Mutating a nanobody against 5-carboxymethyl-2-hydroxymuconate Delta-isomerase

Our target is 5-carboxymethyl-2-hydroxymuconate Delta-isomerase from an uncultured Pseudoteredinibacter species. The site consists of two helical stretches and a loop that follows the first. Every structure and binding effect described here is a computed prediction, and none is an experimental finding.

Target sequence: MPHCIIEHSENLSAEPLIESVFNTVVASGLFSKNGDDVKLRAAKYSGYKVGNSSRGFVHVVLKILSGRSTEQKTELAKIVLGGLQGLAIKNCSFTVEVVDIDTPSYAKLEN

Starting nanobody: DVQLQASGGGSVQAGGSLRLSCVASQNLRIFNVMGWYRQVPGSQRERVALIVGELIFFAGSVEGRFTISRDNAKNSIYLQMNNLKPEDSAVYYCRAINFRTYWGQGTQVTVSS

Numbering is sequential along each chain, with no antibody scheme. At the start, the binder's CDR1 and CDR3 meet the target helix bearing Asn23 and Ala27, CDR2 lies mainly against the helix bearing Ile79, and framework Arg47 spans both. Each candidate is compared with the parent, the best design so far, and its mutations carry forward only if it beats that parent.

Q: Might the N32Q variant be expected to bind the target more poorly?

A: No; it should bind better, and it becomes the parent. In CDR1, Asn32 only grazes the target's Asn23, whereas Gln32 hydrogen-bonds to target Ser20 and Asn23 and rests against Ser20. The extra methylene probably brings the amide within reach of these partners.

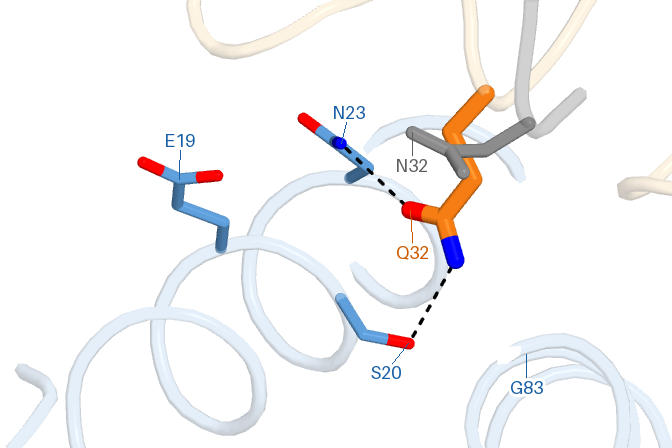
N32Q, with the old side chain in gray, the new one in orange, and target Glu19, Ser20, Asn23 and Gly83 in blue. These views use one predicted model apiece and draw its polar contacts as dashes; the text follows the consensus of the predictions, so the two can differ.

Q: A quick check on L55F+N98T: gain, loss, or wash?

A: A large predicted loss. In CDR2, Phe55 keeps leucine's contact with target Gly82 and adds Gln85. In CDR3, Thr98 replaces a faint contact with target Asn23 with a hydrogen bond from its backbone. However, binder Val33 and Phe99 lose their contacts with Asn23, and binder Arg47 leaves target Ile79. This candidate alone cannot divide the blame between the mutations.

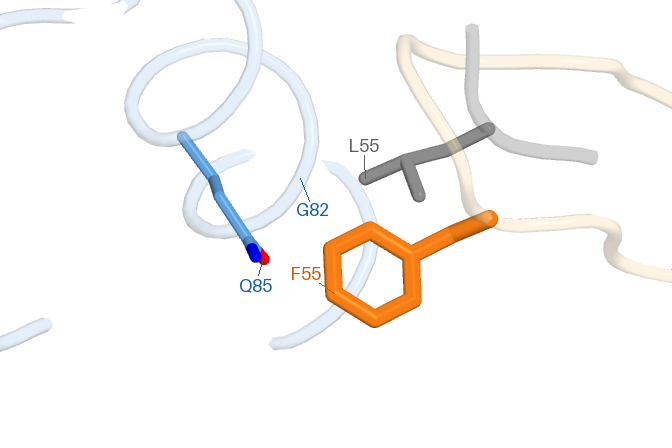
L55F beside target Gly82 and Gln85.

Q: Will the target be bound less tightly after N98H?

A: Yes, less tightly, by prediction. The binder's Asn98 merely brushes target Asn23, while His98 packs against target Glu19 and hydrogen-bonds to it. That looks helpful, so the contacts do not explain the decline.

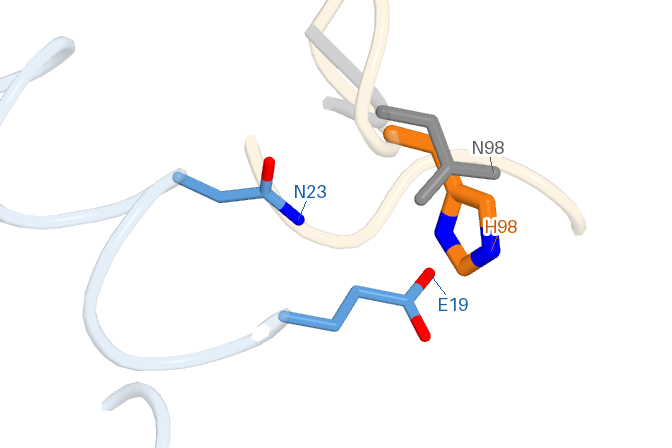
N98H with target Glu19 and Asn23.

Q: Is the V52Y variant a weaker or stronger partner for the target?

A: Much weaker, the model suggests. Val52 in CDR2 sits at the fringe of target Thr24, Gly82 and Gly83. Tyrosine presses on Thr24 and Gly83 and hydrogen-bonds to the Gly83 backbone, but the binder shifts. Its Gln32 and Phe57 lose packing against target Ser20 and Lys78, respectively, and its Arg95 loses a bond to the backbone of target Lys33. The ring is probably too bulky here.

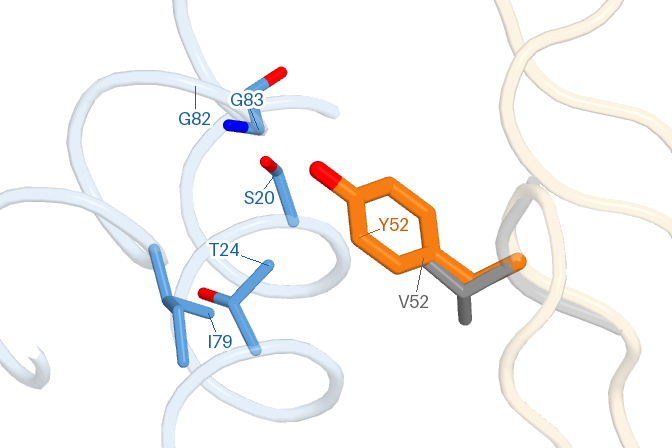
V52Y with target Ser20, Thr24, Ile79, Gly82 and Gly83, the old binder laid onto the new pose.

Q: Might L55F alone be expected to weaken binding?

A: Yes, poorer binding is expected. As before, the binder's Phe55 reaches target Gln85 as well as Gly82, which leucine already contacts. A rigid ring may suit this helix surface less well, though the contacts show no clear cause.

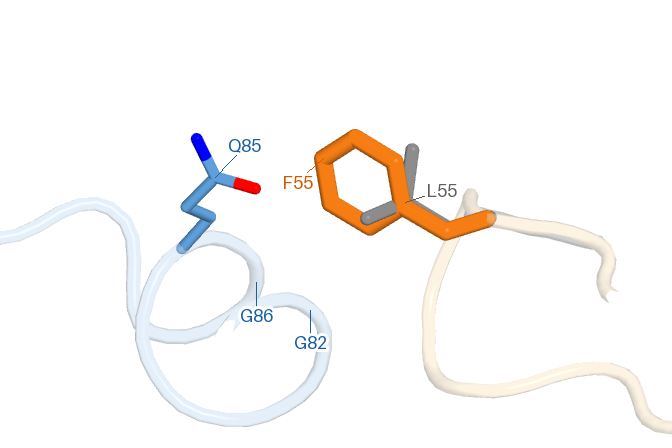
L55F with target Gly82, Gln85 and Gly86.

Q: And N98T alone: gain, loss, or wash?

A: A predicted loss. The binder's position 98 again goes from brushing target Asn23 to bonding with it through the backbone, while neighbouring Phe99 loses its own backbone bond to that residue. So each half of L55F+N98T is unfavorable alone, and the pair is worse still.

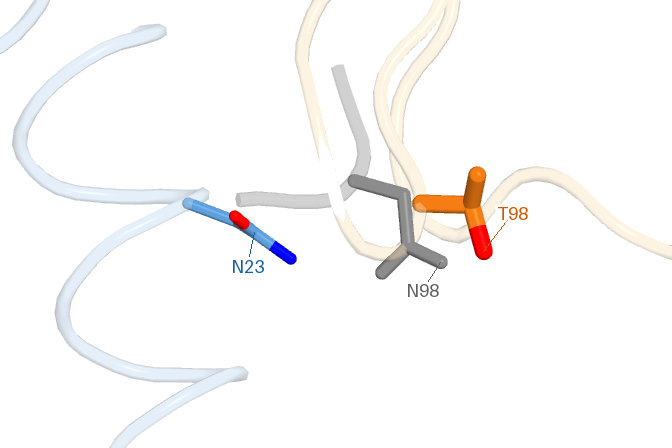
N98T beside target Asn23.

Q: Will the target be held less tightly after I97Q?

A: Yes, far less tightly in the model. Ile97 in CDR3 lies against target Asn23 and Ala27. Glutamine gains a hydrogen bond to Asn23 but gives up Ala27. Binder Arg47, Arg95 and Phe99 also lose contacts with target Ile79, Lys33 and Asn23, respectively. Nonpolar packing on alanine's methyl group may help seat the whole loop.

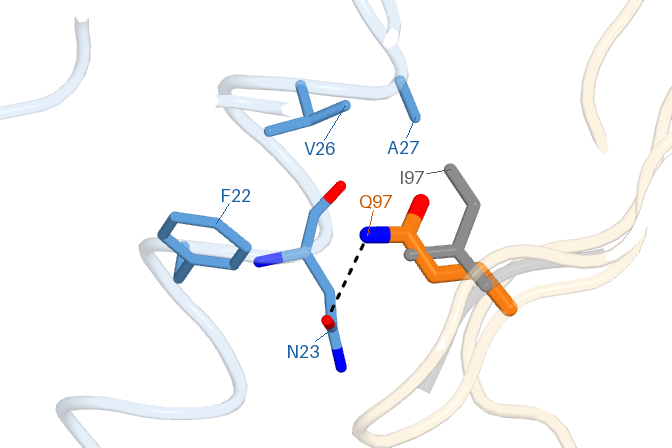
I97Q with target Phe22, Asn23, Val26 and Ala27.

Q: Does F57Y make a weaker or stronger partner?

A: A much weaker one, as computed. Phe57 in CDR2 rests on target Lys78 and Ile79. Tyrosine keeps both and adds a hydrogen bond to the Lys78 backbone, while binder Thr101 gains contact with target Asn34. These contacts do not account for the result, though stripping water from the hydroxyl may cost more than its bond repays.

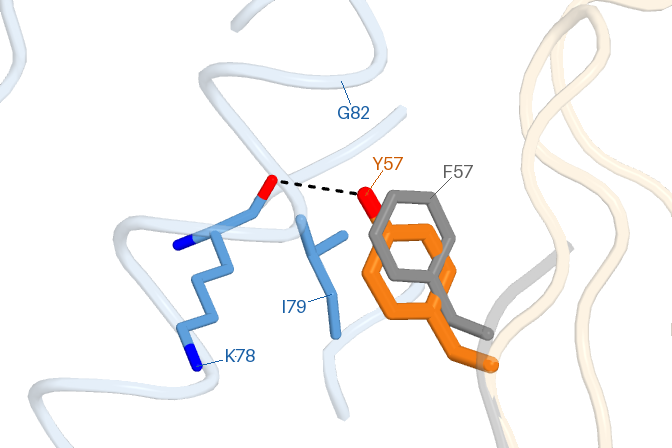
F57Y with target Lys78, Ile79 and Gly82.

Q: Might the V52I variant be expected to bind more poorly?

A: No; it should bind better, and V52I joins N32Q in the parent. Where the binder's valine only skims the surface, isoleucine settles against target Thr24. One added carbon seems to fill the gap without the disturbance that tyrosine causes.

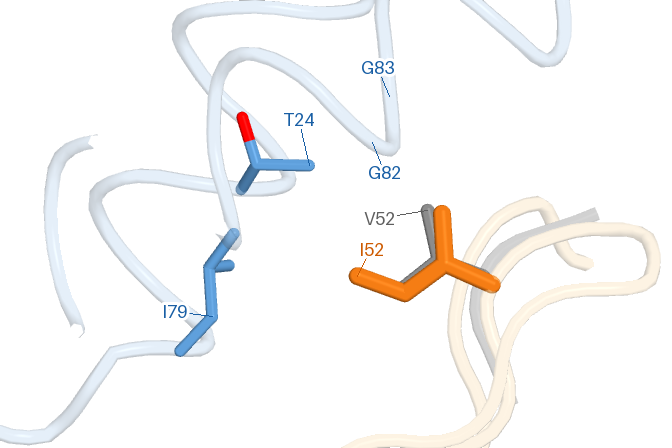
V52I with target Thr24, Ile79, Gly82 and Gly83.

Q: A quick check on L50A: gain, loss, or wash?

A: A large loss is predicted. Leu50 in CDR2 touches target Ala27 and Ile79, bridging the two helices, and alanine is presumably too short to do so. The variant cannot be placed reliably on the target, so its contacts are unknown.

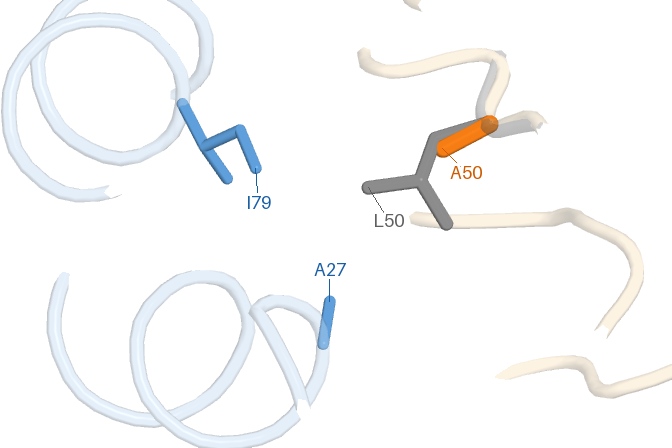
L50A with target Ala27 and Ile79, the variant laid onto the parent's pose.

Q: Will the target be bound less tightly after N98V?

A: Yes, far less tightly, by prediction. Like threonine, Val98 turns the binder's light touch on target Asn23 into a backbone hydrogen bond. Meanwhile, binder Arg47 and Arg95 lose bonds to the target backbone at Ser28 and Val26, and binder Phe99 leaves target Phe22. Since histidine, threonine and valine all fare worse, asparagine may support the shape of CDR3.

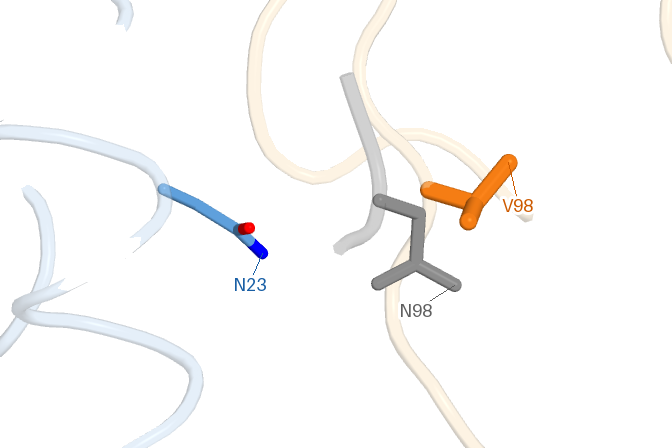
N98V beside target Asn23.

Q: Is the F99N variant a weaker or stronger partner?

A: Apparently neither, in the model, so the parent stays. Phe99 in CDR3 lies against target Glu19 and Phe22. Asparagine gives up Phe22, adds a hydrogen bond to Glu19, and keeps the backbone bond to target Asn23. The polar gain may offset the lost packing.

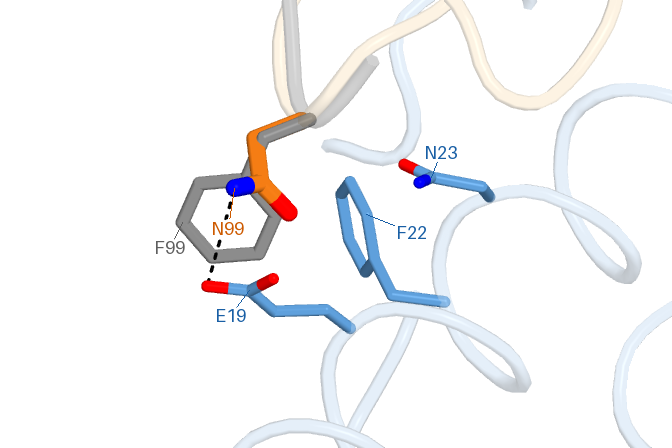
F99N with target Glu19, Phe22 and Asn23.

Q: Might we expect poorer binding from T101S?

A: No; predicted binding is similar, and the parent is unchanged. Thr101 in CDR3 makes only glancing contact with target Val26, Lys33 and Asn34, and serine still skims the first two. The missing methyl group seems to matter little.

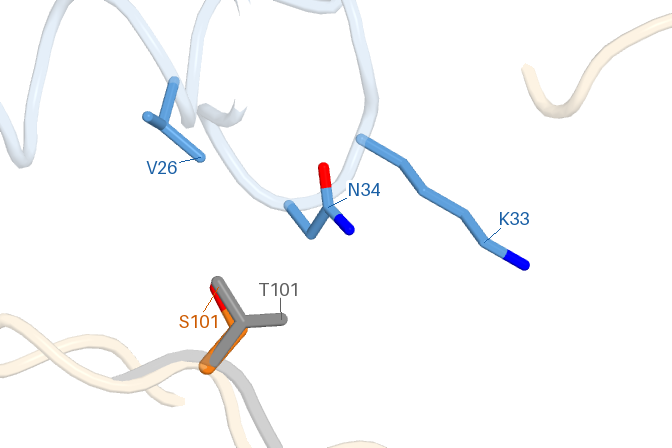
T101S with target Val26, Lys33 and Asn34.

Q: What about I30R+F99L: gain, loss, or wash?

A: A predicted gain, and both mutations enter the parent. Position 30 in CDR1 has no lasting target contact before or after. Binder Leu99 lets go of target Phe22 but keeps the packing on Glu19 and the backbone bond to Asn23, and binder Asn98 now hydrogen-bonds to Asn23 too. CDR3 may sit better, but neither mutation is tried alone, so neither can claim the credit.

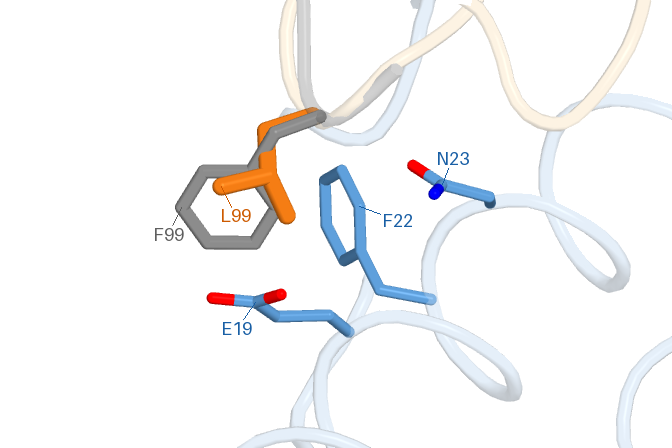
F99L with target Glu19, Phe22 and Asn23.

Q: Will the target be held less tightly after L55M?

A: No, about equally tightly, as modelled, and leucine stays. In this parent, Leu55 lies against target Gly82 and Gln85, and methionine does the same. Either nonaromatic, hydrophobic side chain appears to suit this patch.

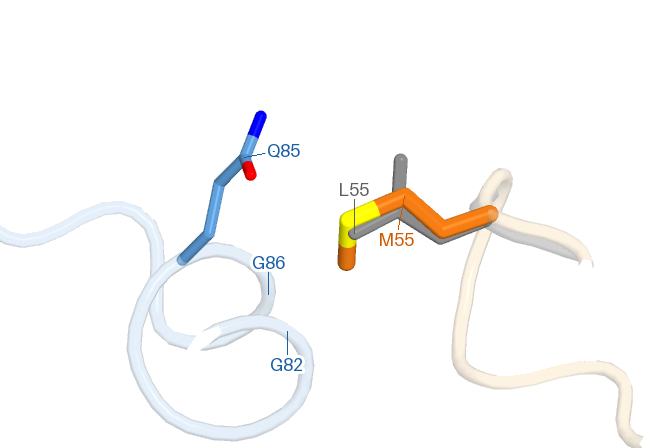
L55M with target Gly82, Gln85 and Gly86.

Q: Is the I52Q variant a weaker or stronger partner?

A: Weaker, the prediction suggests. The binder trades isoleucine's packing on target Thr24 for a hydrogen bond to the backbone of target Ile79. Its Gln32 also loses a bond to the backbone of target Gly83, and its Val33 leaves target Asn23. Position 52 seems to prefer a nonpolar side chain of moderate size.

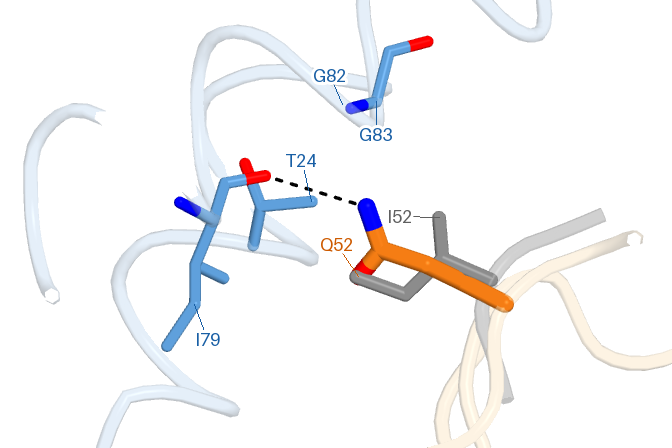
I52Q with target Thr24, Ile79, Gly82 and Gly83.

Q: Might the R95Y variant be expected to bind more poorly?

A: Yes, much poorer binding is expected. Arg95 in CDR3 hydrogen-bonds to target Asn34 and the Val26 backbone, whereas tyrosine scarcely reaches target Ala27. Binder Ile52 and Thr101 gain contacts, but framework Tyr37 loses its bond to the Ala27 backbone, and framework Arg47 its packing on target Ser28 and Ile79. Arginine's reach and multiple hydrogen-bond donors are probably hard to replace.

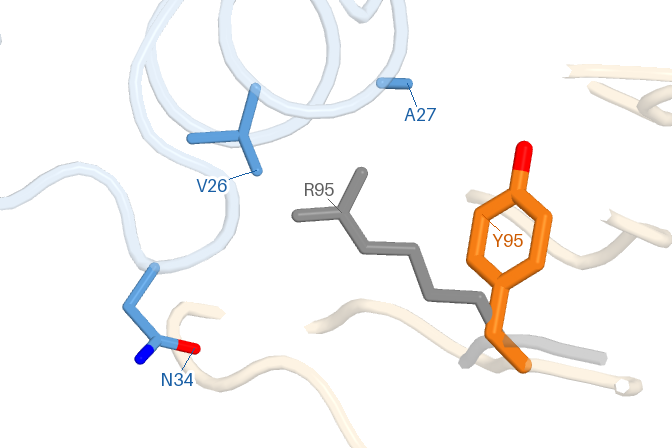
R95Y with target Val26, Ala27 and Asn34.

Q: A quick check on V33T: gain, loss, or wash?

A: A predicted loss. Val33 in CDR1 sits against target Asn23 and Ala27, while threonine only brushes them and Thr24. Next door, binder Gln32 loses its hold on target Ser20 and Asn23. Threonine is close to valine in shape, so exchanging a methyl for a hydroxyl is the likely cause.

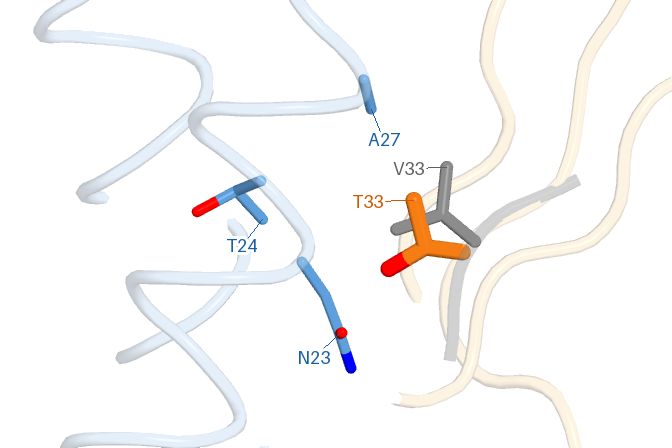
V33T with target Asn23, Thr24 and Ala27.

The best design overall carries I30R+N32Q+V52I+F99L. It is predicted to bind far better than the starting nanobody, and its interface is modelled with confidence.

Final sequence: DVQLQASGGGSVQAGGSLRLSCVASQNLRRFQVMGWYRQVPGSQRERVALIIGELIFFAGSVEGRFTISRDNAKNSIYLQMNNLKPEDSAVYYCRAINLRTYWGQGTQVTVSS

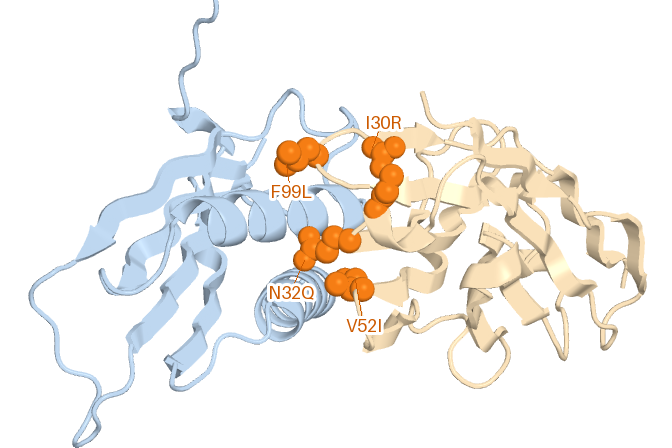
The whole final complex, with the target in pale blue, the binder in pale orange, and side chains that differ from the start as orange spheres.

So what does this target want from a binder? The predictions favor a nonpolar core of binder Val33, Leu50, Phe57 and Ile97 around target Ala27 and Ile79, with binder Ile52 filling the space beside target Thr24. Around that core, they favor binder Gln32 and Asn98 for hydrogen bonds to target Asn23, and binder Arg95 for reaching target Val26 and Asn34. Framework Tyr37 and Arg47 bond to the target backbone, and Arg47 forms a salt bridge with target Glu75, though neither position is varied.

The binder has some predicted freedom: methionine at 55, asparagine at 99 and serine at 101 are all tolerated, while Arg30 and Leu99 are supported only as a pair. The predictions argue against aromatic rings at 52, 55 and 95, against shrinking Leu50 or replacing Asn98, and against polar groups in the core, even when they bring a new hydrogen bond.